# Minibinder replacements against a Staphylococcaceae helix-turn-helix protein

The target is a helix-turn-helix domain-containing protein from Staphylococcaceae.

Target sequence: MKEIDETLIYVGKRLKDNREKLMYSQDEVSRRTNIPRIYISKIENGKLKEVKFKVLFKLCDFYRIKLSKILDEINL

Starting binder sequence: PSAEERRLRRQIRAIYRELKAFYERNRGMIAQAGLDLEDFEDWFGAAESAIRDGASADQSESILDELRRLRREGREAVERARRRQ

Structure prediction before any mutation:
Amino acid sequence: MKEIDETLIYVGKRLKDNREKLMYSQDEVSRRTNIPRIYISKIENGKLKEVKFKVLFKLCDFYRIKLSKILDEINL
Amino acid sequence: PSAEERRLRRQIRAIYRELKAFYERNRGMIAQAGLDLEDFEDWFGAAESAIRDGASADQSESILDELRRLRREGREAVERARRRQ
Repeated sequence: MKEIDETLIYVGKRLKDNREKLMYSQDEVSRRTNIPRIYISKIENGKLKEVKFKVLFKLCDFYRIKLSKILDEINL
Repeated sequence: PSAEERRLRRQIRAIYRELKAFYERNRGMIAQAGLDLEDFEDWFGAAESAIRDGASADQSESILDELRRLRREGREAVERARRRQ
């Protein structure tokens, strides 16, 4: 059973990997999504307790991935 | 910038000045209550950037929401700390 902090770190890492696959900086994603860059930074560093689910869904939508699939990866 | 963006920028500036002063007066109690001082500093940076360079309405509303959250959490933490003393 994973602790919540490990889950948040994993989700953040997966989102960072998707950004880097697109060759986008955090600033570029911020401009394209209208999410403040700081949210993107906090999400990628596993500080999601300070970030609303709405922002997470918006990022996942931008990357064309589903948060539920990321979460399924960590149930194993 | 749009009229909505200018209005939001003014609101960010107002809460930023209030919260920054509150934070500097109460850093010790905020930290003692378990709140993350880095979280305050990070959002101050976002507010400063929005004031200086502007931000979209959506970004500005997000910044406002977070500054209001920090104000609420900070005030509650300081109040709880004072009651325990």

All structures here are predicted, and every binding outcome is computed from them rather than measured.

## 1. E38P and D39V

Making E38P and D39V in the starting binder, the current lead, is predicted to destabilize the complex severely. These helix 2 acids form salt bridges with target K47 and K42, respectively. Both charges disappear, and proline may also distort the helix. The candidate has no reliable pose, so its own contacts are unknown.

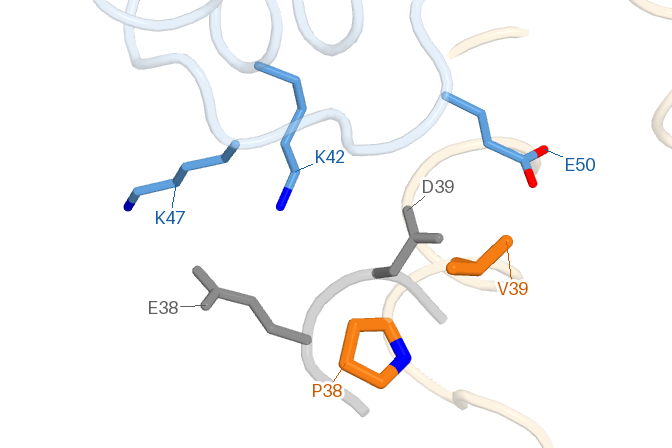
Binder replacements D39V and E38P near target K42, K47 and E50, with old side chains gray, new ones orange and target residues blue. Only one of the repeated predictions is pictured each time, with dashes for its possible hydrogen bonds; the discussion ignores those that don't recur across predictions.

## 2. D42G, I63V and E66D

With D42G, I63V and E66D, predicted affinity falls sharply. In the current lead, D42 rests against target I38 and pairs with target K42, E66 hydrogen-bonds to target Y39, and I63 grazes target P36. All three replacements shorten the side chain, plausibly putting these partners out of reach, though the binding geometry is unresolved.

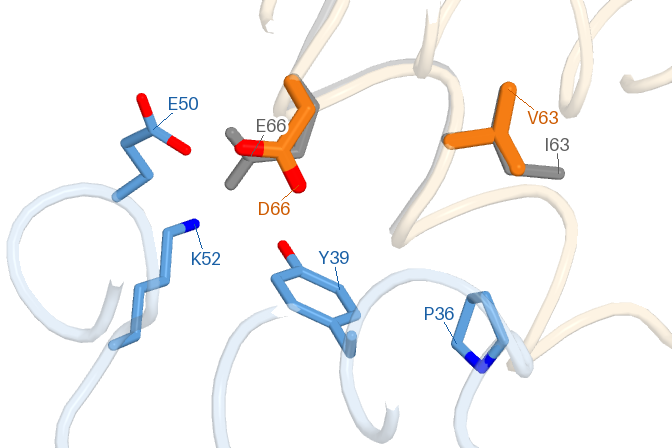
E66D and I63V, overlaid on the earlier design's pose, with target P36, Y39, E50 and K52.

## 3. D39H and D58L

The calculation strongly disfavors D39H with D58L. Histidine gives up the negative charge that binder D39 offers target K42. In helix 3, D58 only brushes target N34 and K58, and without a dependable model there is no telling whether leucine reaches them better.

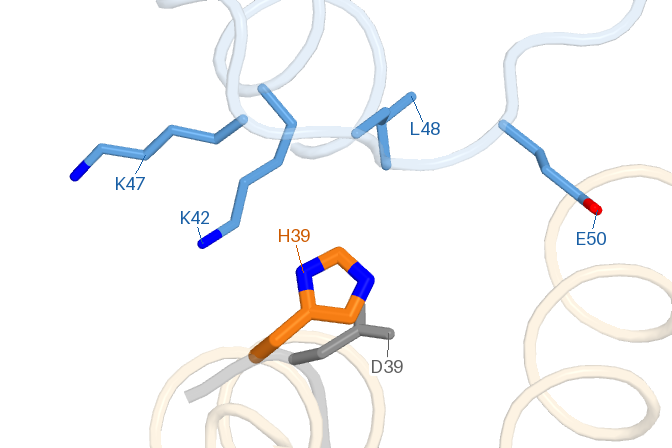
D39H with target K42, K47, L48 and E50.

## 4. E38H, D39E and D65E

Together, E38H, D39E and D65E are expected to hurt considerably. Histidine removes the acid facing target K47. The glutamates keep the charges facing target K42 and K52 but add a methylene each, which could misalign those salt bridges. The placement is too uncertain to check this.

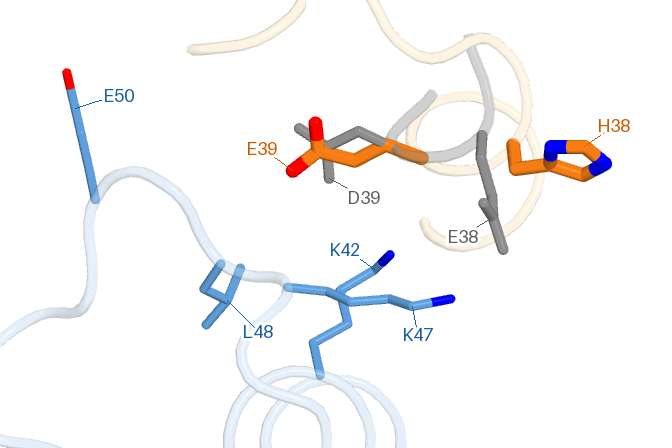
D39E and E38H beside target K42, K47, L48 and E50.

## 5. D39K, D42K and D65E

Predicted affinity drops steeply with D39K, D42K and D65E. Binder D39 and D42 both pair with target K42, so two lysines would turn attraction into repulsion. That is a likely cause, although the acid facing target K52 also lengthens and no trustworthy pose emerges.

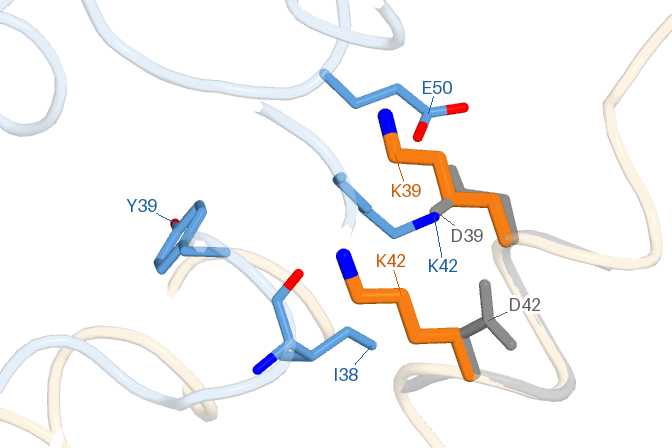
D42K and D39K, superimposed on the earlier design's pose, near target I38, Y39, K42 and E50.

## 6. D58V, S62G and E66Y

D58V, S62G and E66Y are predicted to destabilize the complex greatly. Glycine removes the side chain resting on target P36 and may loosen helix 3. Tyrosine puts a bulky ring where binder E66 hydrogen-bonds to target Y39, while valine alters a marginal contact. How this candidate would dock remains unclear.

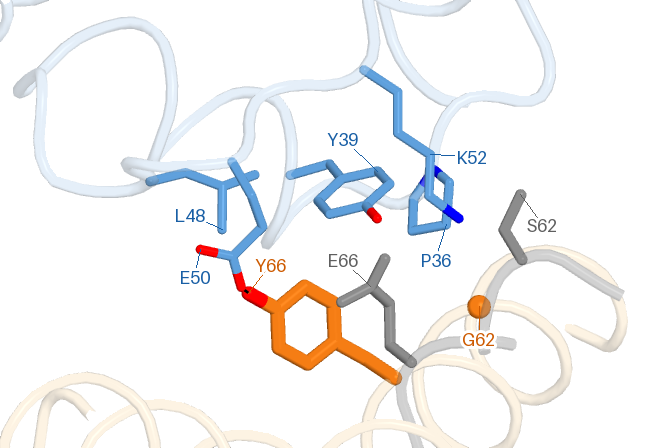
E66Y and S62G with target P36, Y39, L48, E50 and K52.

## 7. D36Y, S56R and S62D

The combination of D36Y, S56R and S62D is heavily disfavored by the calculation, which finds no convincing arrangement. Replacing loop residue D36 removes a like charge near target E50. However, arginine may be too large for the loop site where S56 hydrogen-bonds to target N34, and aspartate would press a charge against nonpolar target P36.

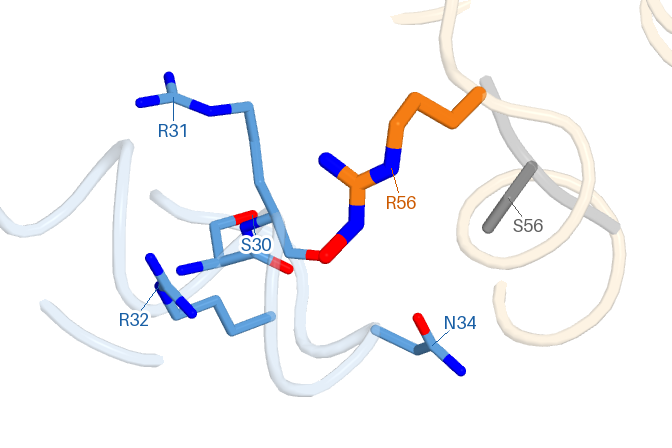
S56R near target S30, R31, R32 and N34.

## 8. E38V and R69K

E38V plus R69K is expected to hurt badly. Valine cannot keep the salt bridge to target K47 and suits a helix less well than glutamate. Lysine preserves the positive charge in helix 3, where R69 hardly reaches target E50. The pose is uncertain, and the old contacts explain little of so large a loss.

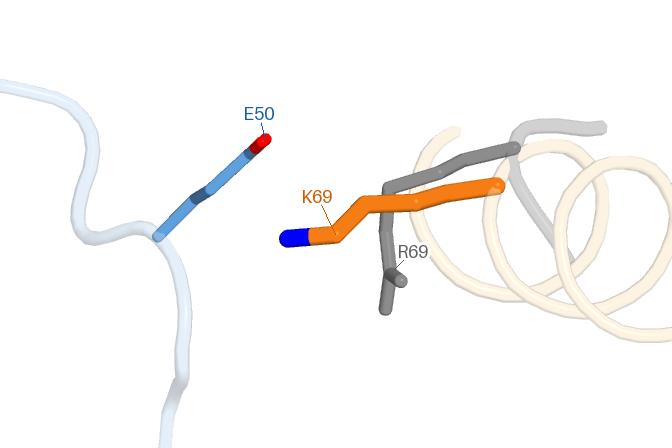
R69K and target E50.

## 9. D39E and I63M

Introducing D39E and I63M makes predicted affinity fall a long way. Glutamate extends the acid paired with target K42, and flexible methionine replaces a branched residue at the edge of target P36. Exact shape may matter even when charge and hydrophobicity are conserved, but no credible complex is available to show why.

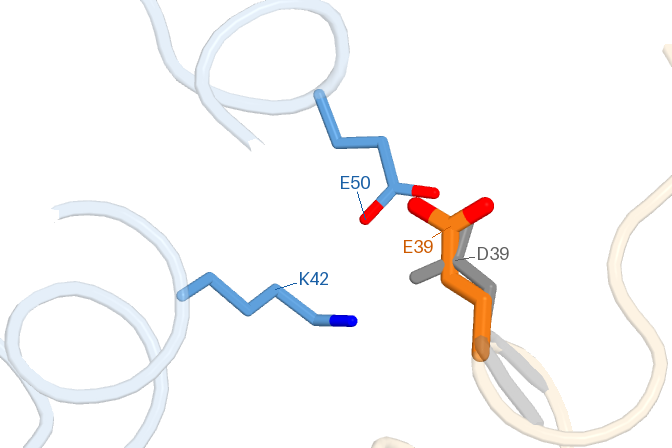
D39E, placed on the earlier design's pose, with target K42 and E50.

## 10. D39Y and S62F

The calculation disfavors D39Y with S62F. Tyrosine sacrifices the salt bridge to target K42. Phenylalanine offers target P36 more nonpolar surface than serine does, but its rigid ring may not fit. The binder's position is poorly defined, and the two effects cannot be separated.

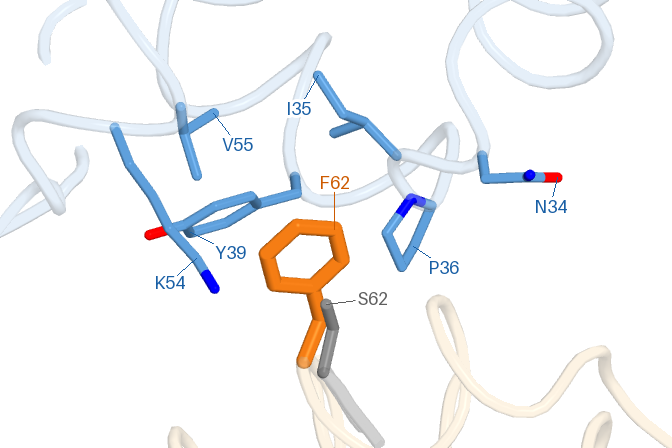
S62F among target N34, I35, P36, Y39, K54 and V55.

## 11. A46S, D58H and R69I

A46S, D58H and R69I are predicted to weaken the complex substantially. All three binder sites are peripheral: A46 in helix 2 skims target I38, D58 lies by target N34 and K58, and R69 by target E50. These faint contacts do not explain the result, and the candidate settles into no clear pose.

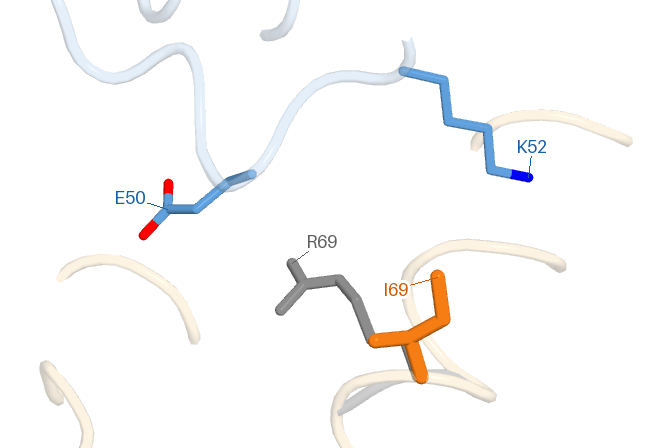
R69I, mapped onto the earlier design's pose, near target E50 and K52.

## 12. D39E, W43V and S56Y

Predicted affinity falls with D39E, W43V and S56Y. In helix 2, W43 covers target I38, Y39 and K42, a span that valine probably cannot match. The candidate also lengthens the acid facing target K42 and replaces the serine bonded to target N34. Its docking is unresolved, and the starting design remains the current lead.

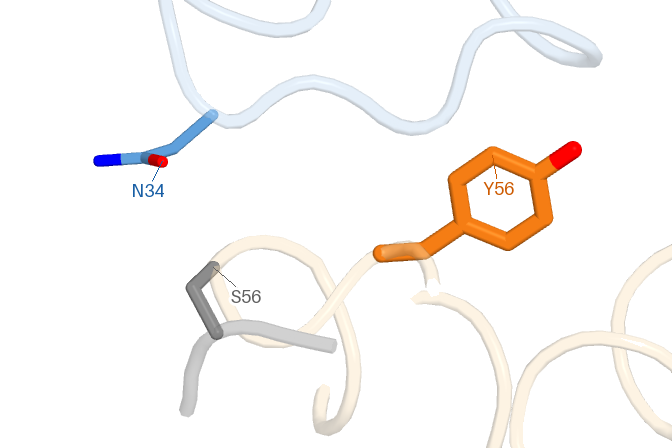
S56Y, overlaid on the earlier design's pose, beside target N34.

## 13. A46E, D58I and S62I

A46E, D58I and S62I are predicted to stabilize the complex. Where serine met only target P36, I62 now nestles against target I35, P36, Y39 and V55, a largely nonpolar patch well suited to isoleucine. Binder I58 turns a glancing contact with target N34 and K58 into packing, and the longer E46 settles against target I38.

Elsewhere, binder W43 reaches target P36, E61 gains a salt bridge to target K54, and S56 trades its hydrogen bond with target N34 for packing. Binder E38 loses its bridge to target K47, and D39 no longer sits near the like charge of target E50. Broader nonpolar contact probably drives the gain, though no replacement is tested alone. All three carry forward in the current lead.

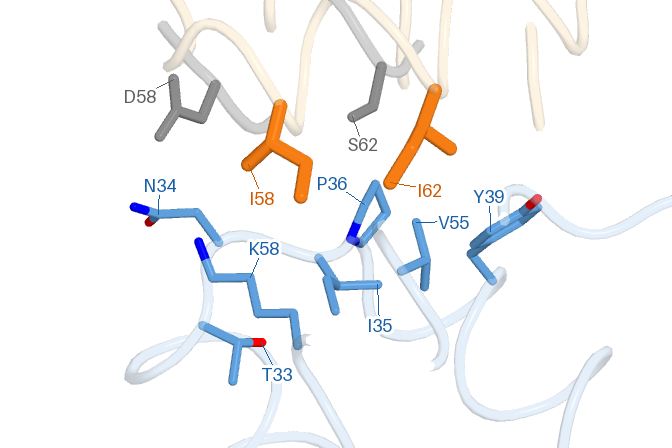
S62I and D58I with target T33, N34, I35, P36, Y39, V55 and K58.

## 14. D42P, I58M and I62V

Adding D42P, I58M and I62V is expected to hurt greatly. Proline may disrupt helix 2 where D42 lies against target I38. Methionine reshapes the contact with target N34 and K58, and valine offers one carbon fewer to the patch around target P36. The prediction cannot place this candidate reliably, so the blame stays undivided.

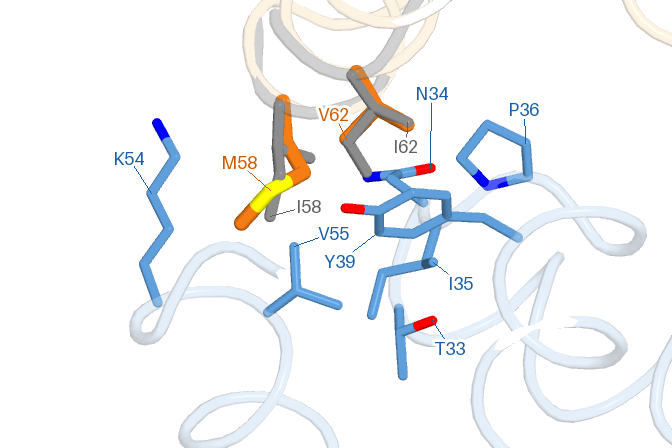
I62V and I58M near target T33, N34, I35, P36, Y39, K54 and V55.

## 15. R9A and S56A

The calculation favors R9A with S56A. Position 9, in helix 1, has no persistent target contact before or after. In the loop, alanine rests on target N34 as serine did, and the hydroxyl may be dispensable now that its hydrogen bond is gone. Binder D42 and D65 lose packing on target I38 and K52, respectively, so the contacts do not readily explain the gain. Both replacements join the current lead.

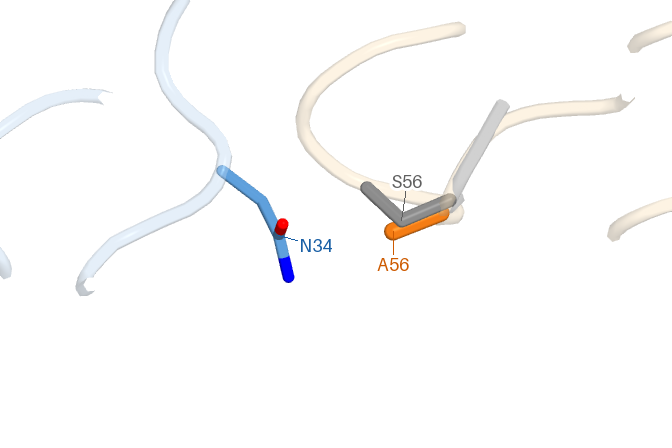
S56A and target N34.

## 16. D39S and D65A

With D39S and D65A, predicted affinity declines. Binder S39 makes no lasting target contact where aspartate paired with target K42, and A65 only grazes target K52, losing that salt bridge too. A new bridge from binder R72 to target E50 apparently cannot compensate. The result suggests that at least one of the two acids matters.

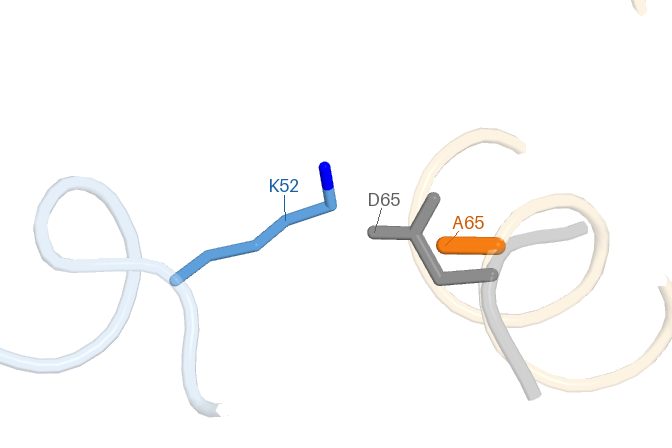
D65A and target K52.

## 17. A56T and E66G

A56T with E66G is predicted to destabilize the complex markedly. Threonine adds a branched side chain against target N34. Glycine strips away the packing of binder E66 on target Y39 and may make helix 3 more flexible. Either could contribute, but the modelled pose is too doubtful to say.

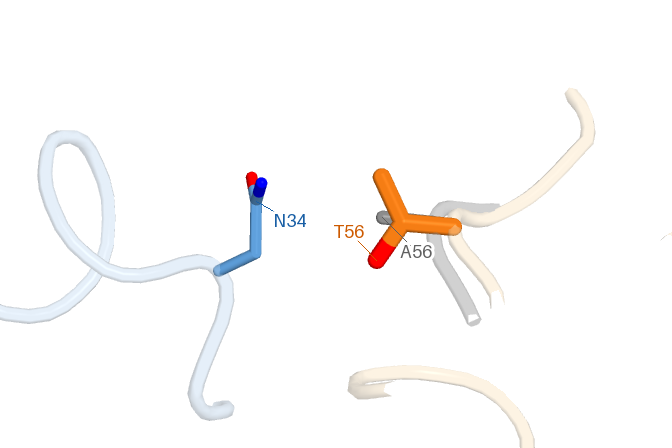
A56T, superimposed on the earlier design's pose, next to target N34.

## 18. N26H, W43L and R72E

The calculation strongly disfavors N26H, W43L and R72E, and yields no well-defined complex. Binder N26, in helix 1, has no regular target contact, while R72E puts a like charge near target E50. Leucine probably covers less of target P36, I38 and Y39 than tryptophan does, consistent with the earlier loss that included W43V.

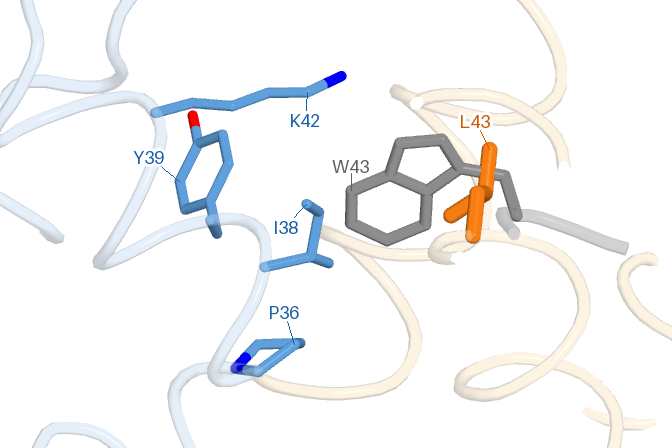
W43L with target P36, I38, Y39 and K42.

## 19. D42S, E46D and I58F

Predicted affinity falls sharply with D42S, E46D and I58F. The shorter D46 gives up packing on target I38 and only skims it and target P36, although binder S42 now lies against I38. Binder F58 reaches target K54, V55 and K58 as well as N34, while Q59 and D65 add packing on target N34 and K52. More contacts evidently need not mean a better fit, and they leave this loss largely unexplained.

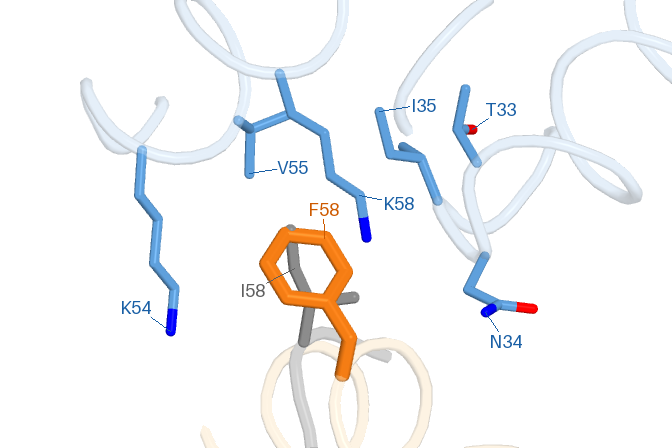
I58F among target T33, N34, I35, K54, V55 and K58.

## What the predictions favor

The best design is candidate 15, which carries R9A, A46E, S56A, D58I and S62I. Its interface is modelled with confidence, and its predicted binding is far better than that of the starting design.

Final binder sequence: PSAEERRLARQIRAIYRELKAFYERNRGMIAQAGLDLEDFEDWFGEAESAIRDGAAAIQSEIILDELRRLRREGREAVERARRRQ

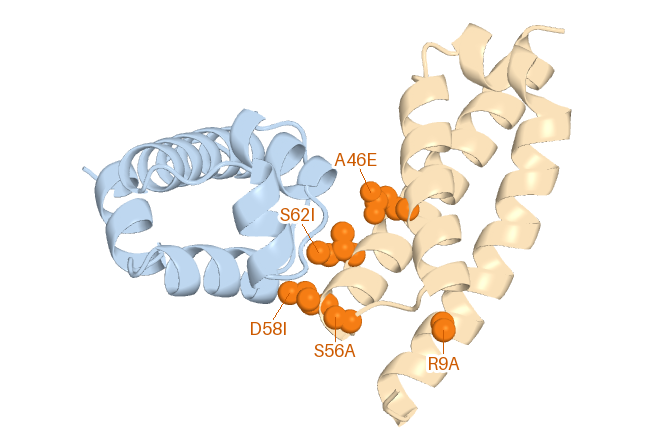
The whole final complex, with the target pale blue, the binder pale orange and side chains that differ from the start as orange spheres.

The predictions favor a nonpolar center built from binder W43, a broad aromatic over target P36, I38 and Y39, and I62, a branched aliphatic against target I35, P36, Y39 and V55. Around them, the long side chains of E46, Q59 and E66 pack on target I38, P36 and Y39, respectively. A small A56 and a medium-sized I58 meet target N34. Hydrophobicity alone seems insufficient, since candidates with other nonpolar residues at 58 or 62 all fare worse.

At the rim, the calculations favor acids facing the target's lysines: binder D39 with K42, E61 with K54 and D65 with K52. Every candidate that changes D39 or D65 is disfavored, even with glutamate. Binder R69 remains near the like charge of target K42, so some charge mismatch appears tolerable.

The predictions argue against proline or glycine in the contacting helices, positive charges at binder 39 and 42, smaller residues at 43 or 66, and bulky ones at 56. Because every candidate combines replacements, these preferences remain inferences about individual positions.